The target was an ArsR-family transcriptional regulator from Clostridia.

Target sequence: MITMNHIETIKALGDNTRFKIIELLISHDYCVGALANNLGLTKAAVSQHLKVLRQAGIVWGEKRGYFTHYTVNKEVLKELSELFFELHKQSRVENTTCNKGCHNK

Starting nanobody, numbered sequentially along the chain: QVQLQESGGGLVQAGGSLRLSCAASGRLSRFYYVGWFRQAPGKEREFVTAINHDGDTTNYADSVKGRFTISRDNAKNTAYLQMNSLKPEDTAVYYCAGSGMKESRTIELYEYWGQGTQVTVSS

In silico complex, binder last:
Amino acid sequence: MITMNHIETIKALGDNTRFKIIELLISHDYCVGALANNLGLTKAAVSQHLKVLRQAGIVWGEKRGYFTHYTVNKEVLKELSELFFELHKQSRVENTTCNKGCHNK
Amino acid sequence: QVQLQESGGGLVQAGGSLRLSCAASGRLSRFYYVGWFRQAPGKEREFVTAINHDGDTTNYADSVKGRFTISRDNAKNTAYLQMNSLKPEDTAVYYCAGSGMKESRTIELYEYWGQGTQVTVSS
Repeated sequence: MITMNHIETIKALGDNTRFKIIELLISHDYCVGALANNLGLTKAAVSQHLKVLRQAGIVWGEKRGYFTHYTVNKEVLKELSELFFELHKQSRVENTTCNKGCHNK
Repeated sequence: QVQLQESGGGLVQAGGSLRLSCAASGRLSRFYYVGWFRQAPGKEREFVTAINHDGDTTNYADSVKGRFTISRDNAKNTAYLQMNSLKPEDTAVYYCAGSGMKESRTIELYEYWGQGTQVTVSS
């Protein structure tokens, strides 16, 4: 049911640190250094997490002199919300077919 | 691993038109910029055009302004290049490329590339 196109994105968000990075970037205009300070991590560790997020298409980068600024790709978040909403809406197939795989006859 | 695949190339007479397509195997929405580059024989690959994620910013090389139009359809995971008023100088392999960076013209920032499609414009 979940398309393979979304699994990479879901895996990238399924990390405590990366999810916190997304929440901070939605709320604040933070550079890598500010993210590192807020999270109690090294700049190198934050940069590696941002690379995973960028490769998954969840953030976009912009070079600004000495550092890269990151913004959240809200279109990808919208696509995930639509996927989860569709899963929420789905109904089971008619009941007579579910017993064939669950019970031996 | 996103793959890009161009189509729509071919042989056309000067003054003619072609429409190139770039199909993404993953979601096109991941790219801030989708762009087209081209490489003529014996020359370096050069920027042609790019379109940002929602289509509100487009950039064109001076040599193609007014003749080429880029578009993207994130729902169909496809970008397009409409090429009108083609000239023999437009003969090249055309490459579709994608970038998660907000800079459109810097070839080194494009991480995803198609295999290219040949466009040949005869006089």

All structures and binding effects described here were computational predictions, not measurements.

## Step 1: Y32→F and M101→W

In the binder, Y32 of CDR1 rested against target W60, and M101 of CDR3 lay along target G61, E62 and K63. With Y32→F and M101→W, the design outperformed the starting nanobody in silico and became the reference. F32 stayed on W60, while W101 extended its reach to target R54 and T68. The broad indole probably covered this strand surface better, although the mutations were not tested separately.

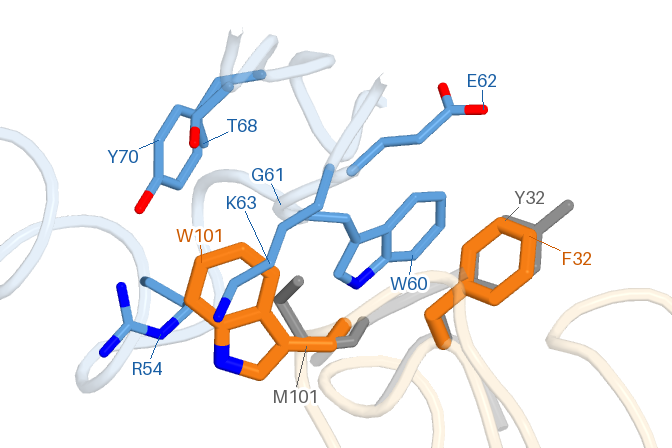
M101→W and Y32→F beside target R54, W60, G61, E62, K63, T68 and Y70, with old side chains gray, new ones orange and target residues blue. Each close-up shows one of several predicted models, with close polar atoms joined by dashes; the text counts only contacts that most of the models share.

## Step 2: R27→E

CDR1 residue R27 hydrogen-bonded to target H6 and formed a salt bridge with target E79. The charge reversal R27→E was predicted to be neutral and was not retained. E27 placed a negative charge near E79, while binder R30 exchanged its hydrogen bond to the target Q55 backbone for one to T9. The original salt bridge apparently contributed little, or its loss was offset.

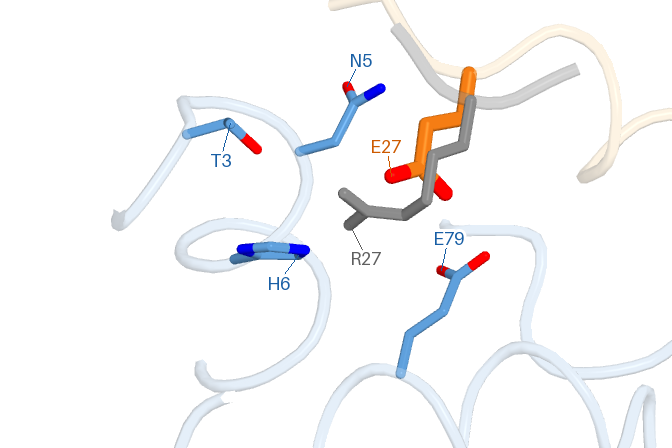
R27→E near target T3, N5, H6 and E79.

## Step 3: S29→L, R30→L and H53→L

Three polar binder residues became leucine. In CDR1, S29 had hydrogen-bonded to target N73 and E79, and R30 to target Q55 and W60; in CDR2, H53 had leaned on W60. The combination was predicted to impair binding and was discarded. L29 only grazed the target, L30 met target G57, and L53 remained on W60. Weak packing probably failed to replace the lost CDR1 hydrogen bonds.

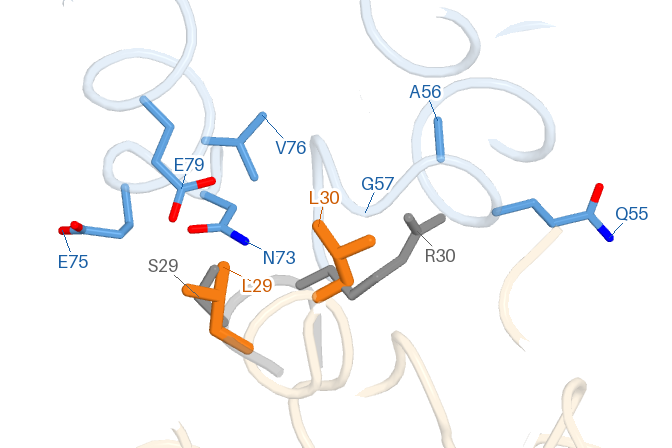
R30→L and S29→L near target Q55, A56, G57, N73, E75, V76 and E79.

## Step 4: R30→H

R30→H replaced a binder side chain that touched target A56 and bonded to the target Q55 backbone. The variant was level with the reference by the score and was not adopted. H30 lay against target G57 and preserved the bond from its own backbone to target W60, suggesting that arginine itself was dispensable.

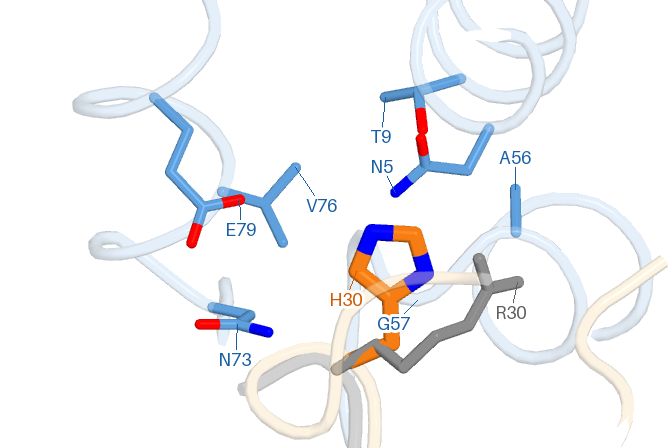
R30→H near target N5, T9, A56, G57, N73, V76 and E79.

## Step 5: F32→V

The binder ring resting on target W60 was removed by F32→V. This mutation was predicted to be deleterious, so F32 stayed. Valine still touched W60, but a small, branched side chain presumably covered the flat indole less well than an aromatic ring.

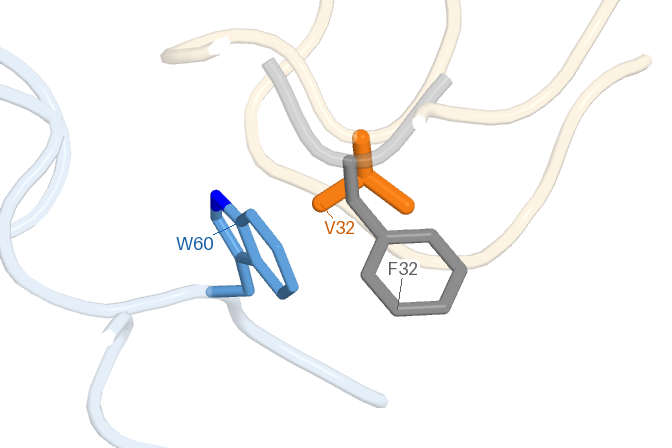
F32→V beside target W60.

## Step 6: R27→H, H53→V and W101→E

These mutations altered all three CDRs: R27 had engaged target H6 and E79, H53 had touched target W60, and W101 had spanned target R54, G61 to K63 and T68. The design underperformed severely in silico and was dropped. H27 touched only E79, V53 remained on W60, and E101 reached only G61. Losing the tryptophan's coverage was a plausible cause, although the other mutations may have contributed.

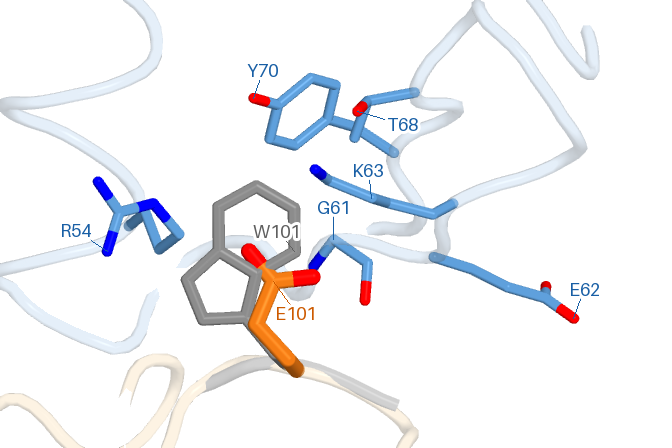
W101→E near target R54, G61, E62, K63, T68 and Y70.

## Step 7: G100→F, W101→L and Y112→P

Within CDR3, G100 paired backbone to backbone with target G61, W101 covered the adjoining surface, and Y112 hydrogen-bonded to the target Q55 backbone. The triple mutant was inferior by the score and was set aside. F100 kept the pairing and added contact with target R54, Q55 and G57, but L101 touched only G61 and P112 had no stable partner. Binder E111 also lost its salt bridge to R54. These losses seemingly outweighed the new packing.

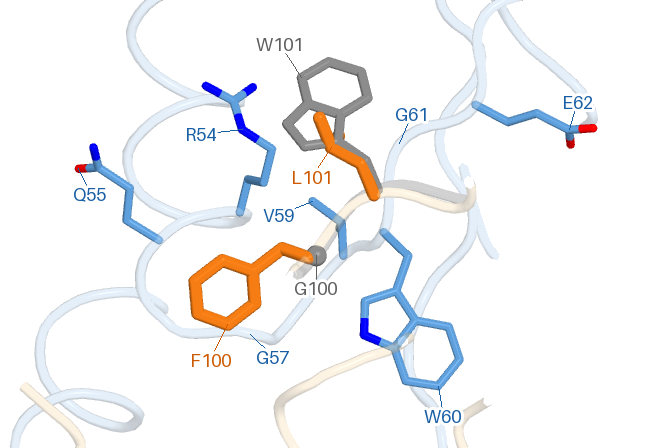
G100→F and W101→L near target R54, Q55, G57, V59, W60, G61 and E62.

## Step 8: S29→V, G100→A and W101→V

Before these mutations, binder S29 bonded to target N73 and E79, G100 to target G61, and W101 covered the patch around G61. Binding was predicted to be greatly impaired, and the reference stood. V29 and A100 kept their backbone bonds, but V29 lost the bond to E79 and V101 scarcely reached G61. Shrinking residue 101 again accompanied a poorer result, consistent with a need for a large side chain there.

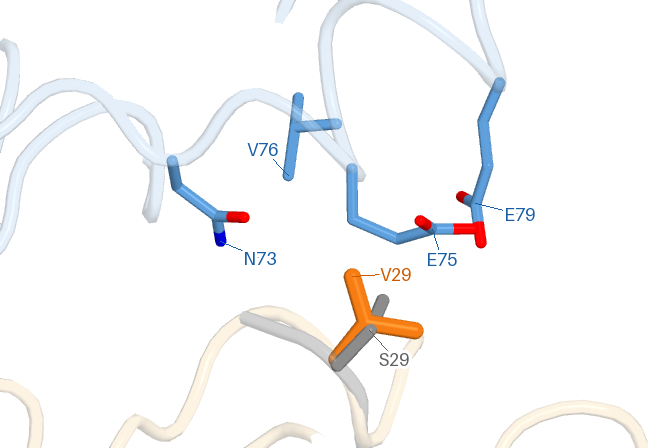
S29→V near target N73, E75, V76 and E79.

## Step 9: F32→I and G100→S

The binder was mutated at F32, which lay on target W60, and at G100, which paired with target G61. The variant underperformed the reference in silico and was not kept. I32 still met W60 and S100 added a hydrogen bond to target R54, but binder K102 lost its contacts with W60 and target T71. Given the result for V32, removal of the ring was a likely contributor.

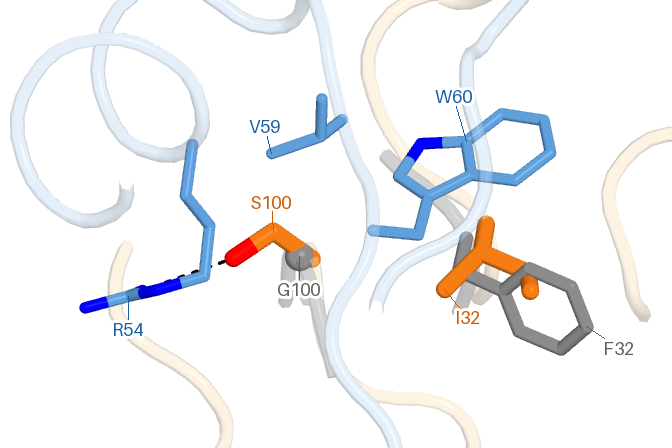
G100→S and F32→I near target R54, V59 and W60.

## Step 10: Y112→F

Y112→F removed the hydroxyl from the CDR3 residue that bonded to the target Q55 backbone. It was predicted to improve binding and was carried forward into a new reference. F112 packed against Q55, and neighboring binder E111 gained a hydrogen bond to the same residue. Without the hydroxyl, the ring may have settled into a position that suited both contacts.

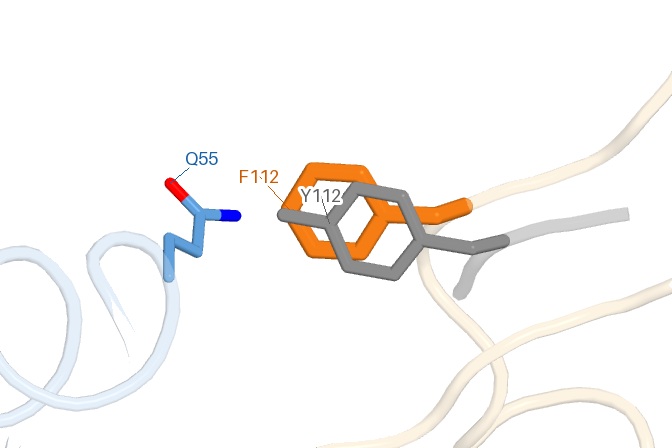
Y112→F beside target Q55.

## Step 11: H53→W, K102→W and E111→Y

Large aromatics replaced three binder residues. H53 had touched target W60. In CDR3, K102 had packed on W60, bonded to target G61 and T71 and formed a salt bridge with target E62, while E111 had engaged target R54 and Q55. The design was far inferior by the score and was abandoned. No reliable binding arrangement emerged, so new contacts could not be assigned. Added bulk and the removal of both salt bridges were possible causes.

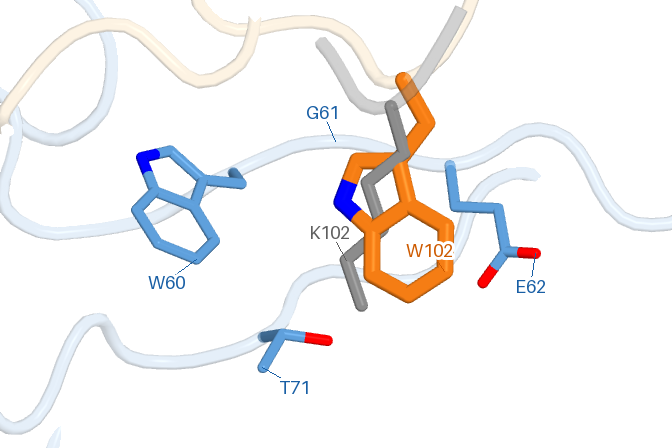
K102→W near target W60, G61, E62 and T71.

## Step 12: F112→W

F112→W enlarged the binder ring lying against target Q55. The predicted effect was neutral, and phenylalanine was retained. W112 still packed on Q55, but binder E111 lost its hydrogen bond there. The site appeared to accommodate a larger ring without rewarding it.

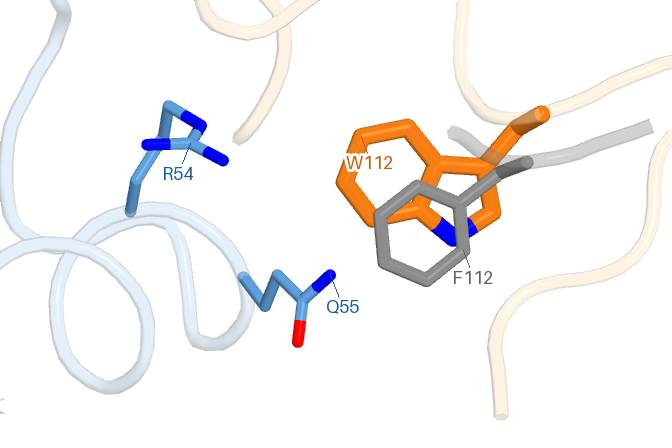
F112→W near target R54 and Q55.

## Step 13: F32→Y and G100→N

Tyrosine returned at binder position 32, facing target W60, and asparagine replaced G100, the partner of target G61. The pair performed about as well as the reference in silico and was not adopted. Y32 stayed on W60, and N100 added hydrogen bonds to W60 and the target R54 backbone, while binder W101 lost contact with target E62. The new bonds may merely have repaid the cost of burying a polar amide.

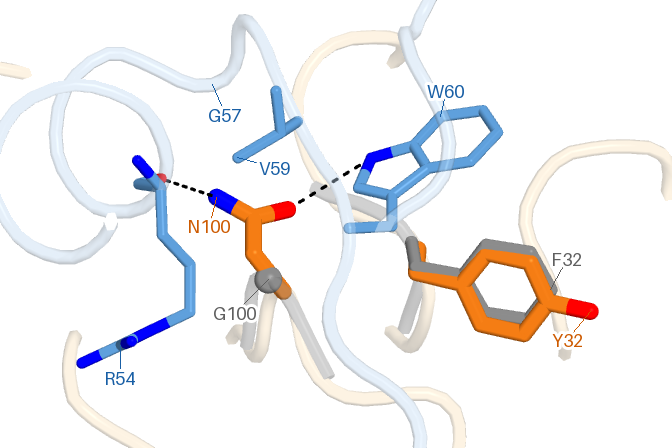
G100→N and F32→Y near target R54, G57, V59 and W60.

## Step 14: G26→D

G26, in CDR1, only brushed target N5. G26→D was predicted to leave binding essentially unchanged, and the reference remained. D26 packed against N5 and hydrogen-bonded to it, but such a bond at the edge of the interface probably offered little over one with water.

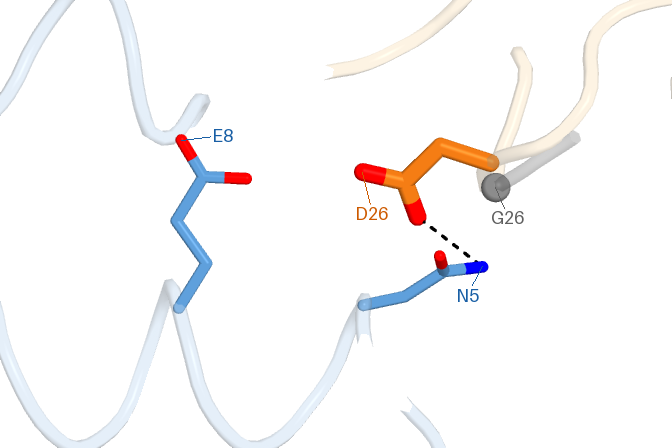
G26→D near target N5 and E8.

## Step 15: F31→Y

F31→Y added a hydroxyl to a CDR1 residue in marginal contact with target W60. It was predicted to be neutral and was not kept. Y31 remained just as peripheral. Binder S29 lost its bonds to target N73 and E79, while binder R30 gained contact with target V76 and a salt bridge to E79, changes that may have cancelled out.

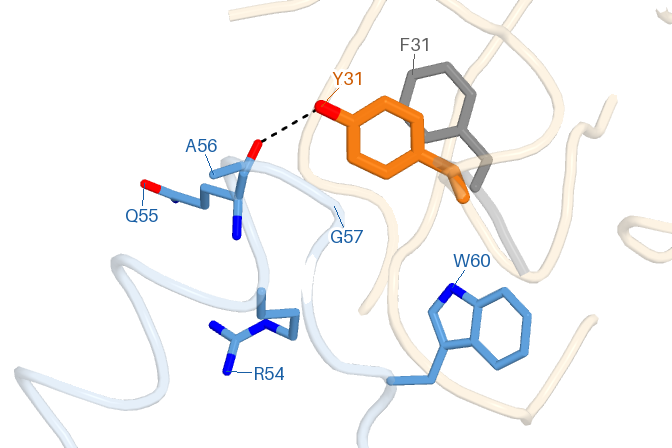
F31→Y near target R54, Q55, A56, G57 and W60.

## Step 16: G26→D, R27→F and E103→D

In the binder, G26 grazed target N5, R27 formed a salt bridge with target E79, and E103 of CDR3 had no persistent contact. Together the mutations were predicted to be beneficial, and all three entered the reference. D26 bonded to target H6 and T9, F27 packed against H6, E79 and L80, and D103 stayed clear of the target. Binder framework residue S25 also gained contact with target I2 and a backbone pairing with N5. Because G26→D alone had been neutral, F27 may have helped seat the loop against the target's N-terminal segment, but its contribution was not isolated.

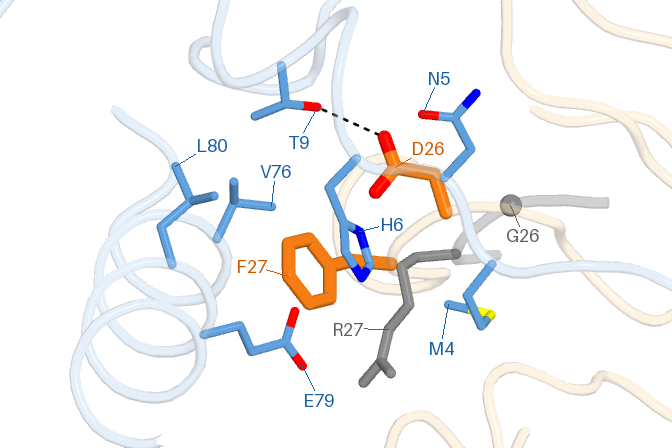
R27→F and G26→D near target M4, N5, H6, T9, V76, E79 and L80.

## Step 17: F31→L, E111→Q and F112→H

Binder F31 had only skimmed target W60, whereas E111 had engaged target R54 and Q55, and F112 had rested on Q55. The variant underperformed by a wide margin in silico and was discarded. L31 remained marginal, neither Q111 nor H112 held a stable contact, and binder S25 lost its hold on target I2 and N5. Loss of the charge pair and ring packing at R54 and Q55 was the likeliest explanation.

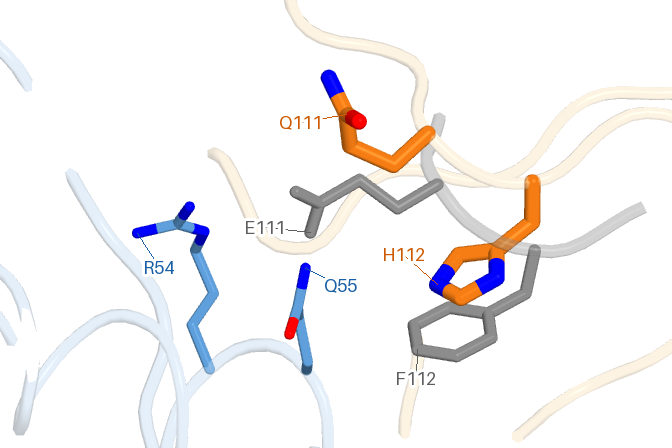
E111→Q and F112→H near target R54 and Q55.

## Step 18: F32→W

F32→W placed a larger binder ring opposite target W60. The design was comparable to the reference by the score, so F32 remained. W32 packed on W60, while binder K102 lost that contact and binder S29 gained one with target E75. Aromatic character seemed to matter more than ring size.

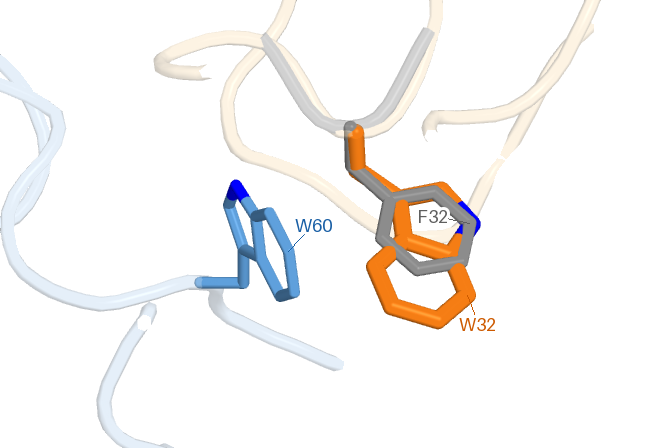
F32→W beside target W60.

## The final design and the target's preferences

The best design came from step 16 and carried G26→D, R27→F, Y32→F, M101→W, E103→D and Y112→F. It far outperformed the starting nanobody in silico, and its interface was predicted with confidence.

Final sequence: QVQLQESGGGLVQAGGSLRLSCAASDFLSRFFYVGWFRQAPGKEREFVTAINHDGDTTNYADSVKGRFTISRDNAKNTAYLQMNSLKPEDTAVYYCAGSGWKDSRTIELYEFWGQGTQVTVSS

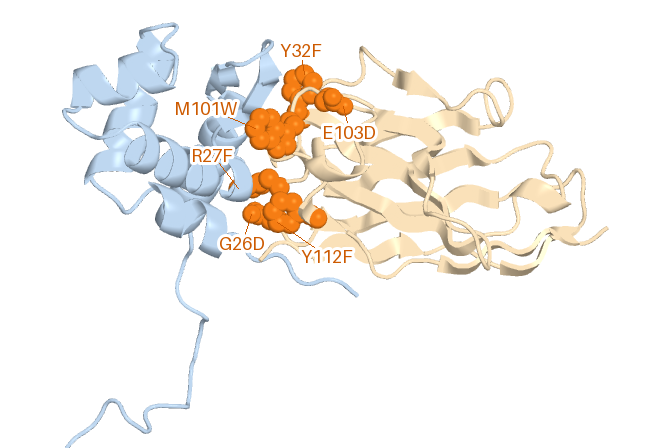
The final complex, with the target pale blue, the binder pale orange and side chains that differ from the start shown as orange spheres.

The predictions favored a binder organized around the target strand containing W60 and G61. Binder residues 100 and 102 paired with G61 through their backbones, with glycine sufficient at 100 and K102 also reaching target E62 and T71. The preferred packing residues were tryptophan at 101 and an aromatic at 32, against W60. At target R54 and Q55, the predictions favored an acidic residue at binder position 111 beside a nonpolar ring at 112.

In CDR1, D26 with F27 was favored for engaging target H6, T9, E79 and L80, alongside S29 bonding to target N73 and E79. Binder positions 30 and 31 tolerated histidine and tyrosine, respectively, and extra hydrogen bonds alone did not reliably improve predicted binding.

The predictions argued against small aliphatic residues at binder position 32. Less directly, because the mutations came in groups, they also disfavored smaller side chains at 101, aliphatic replacements for the polar residues at 29 and 30, and removal of the charges at 102 and 111.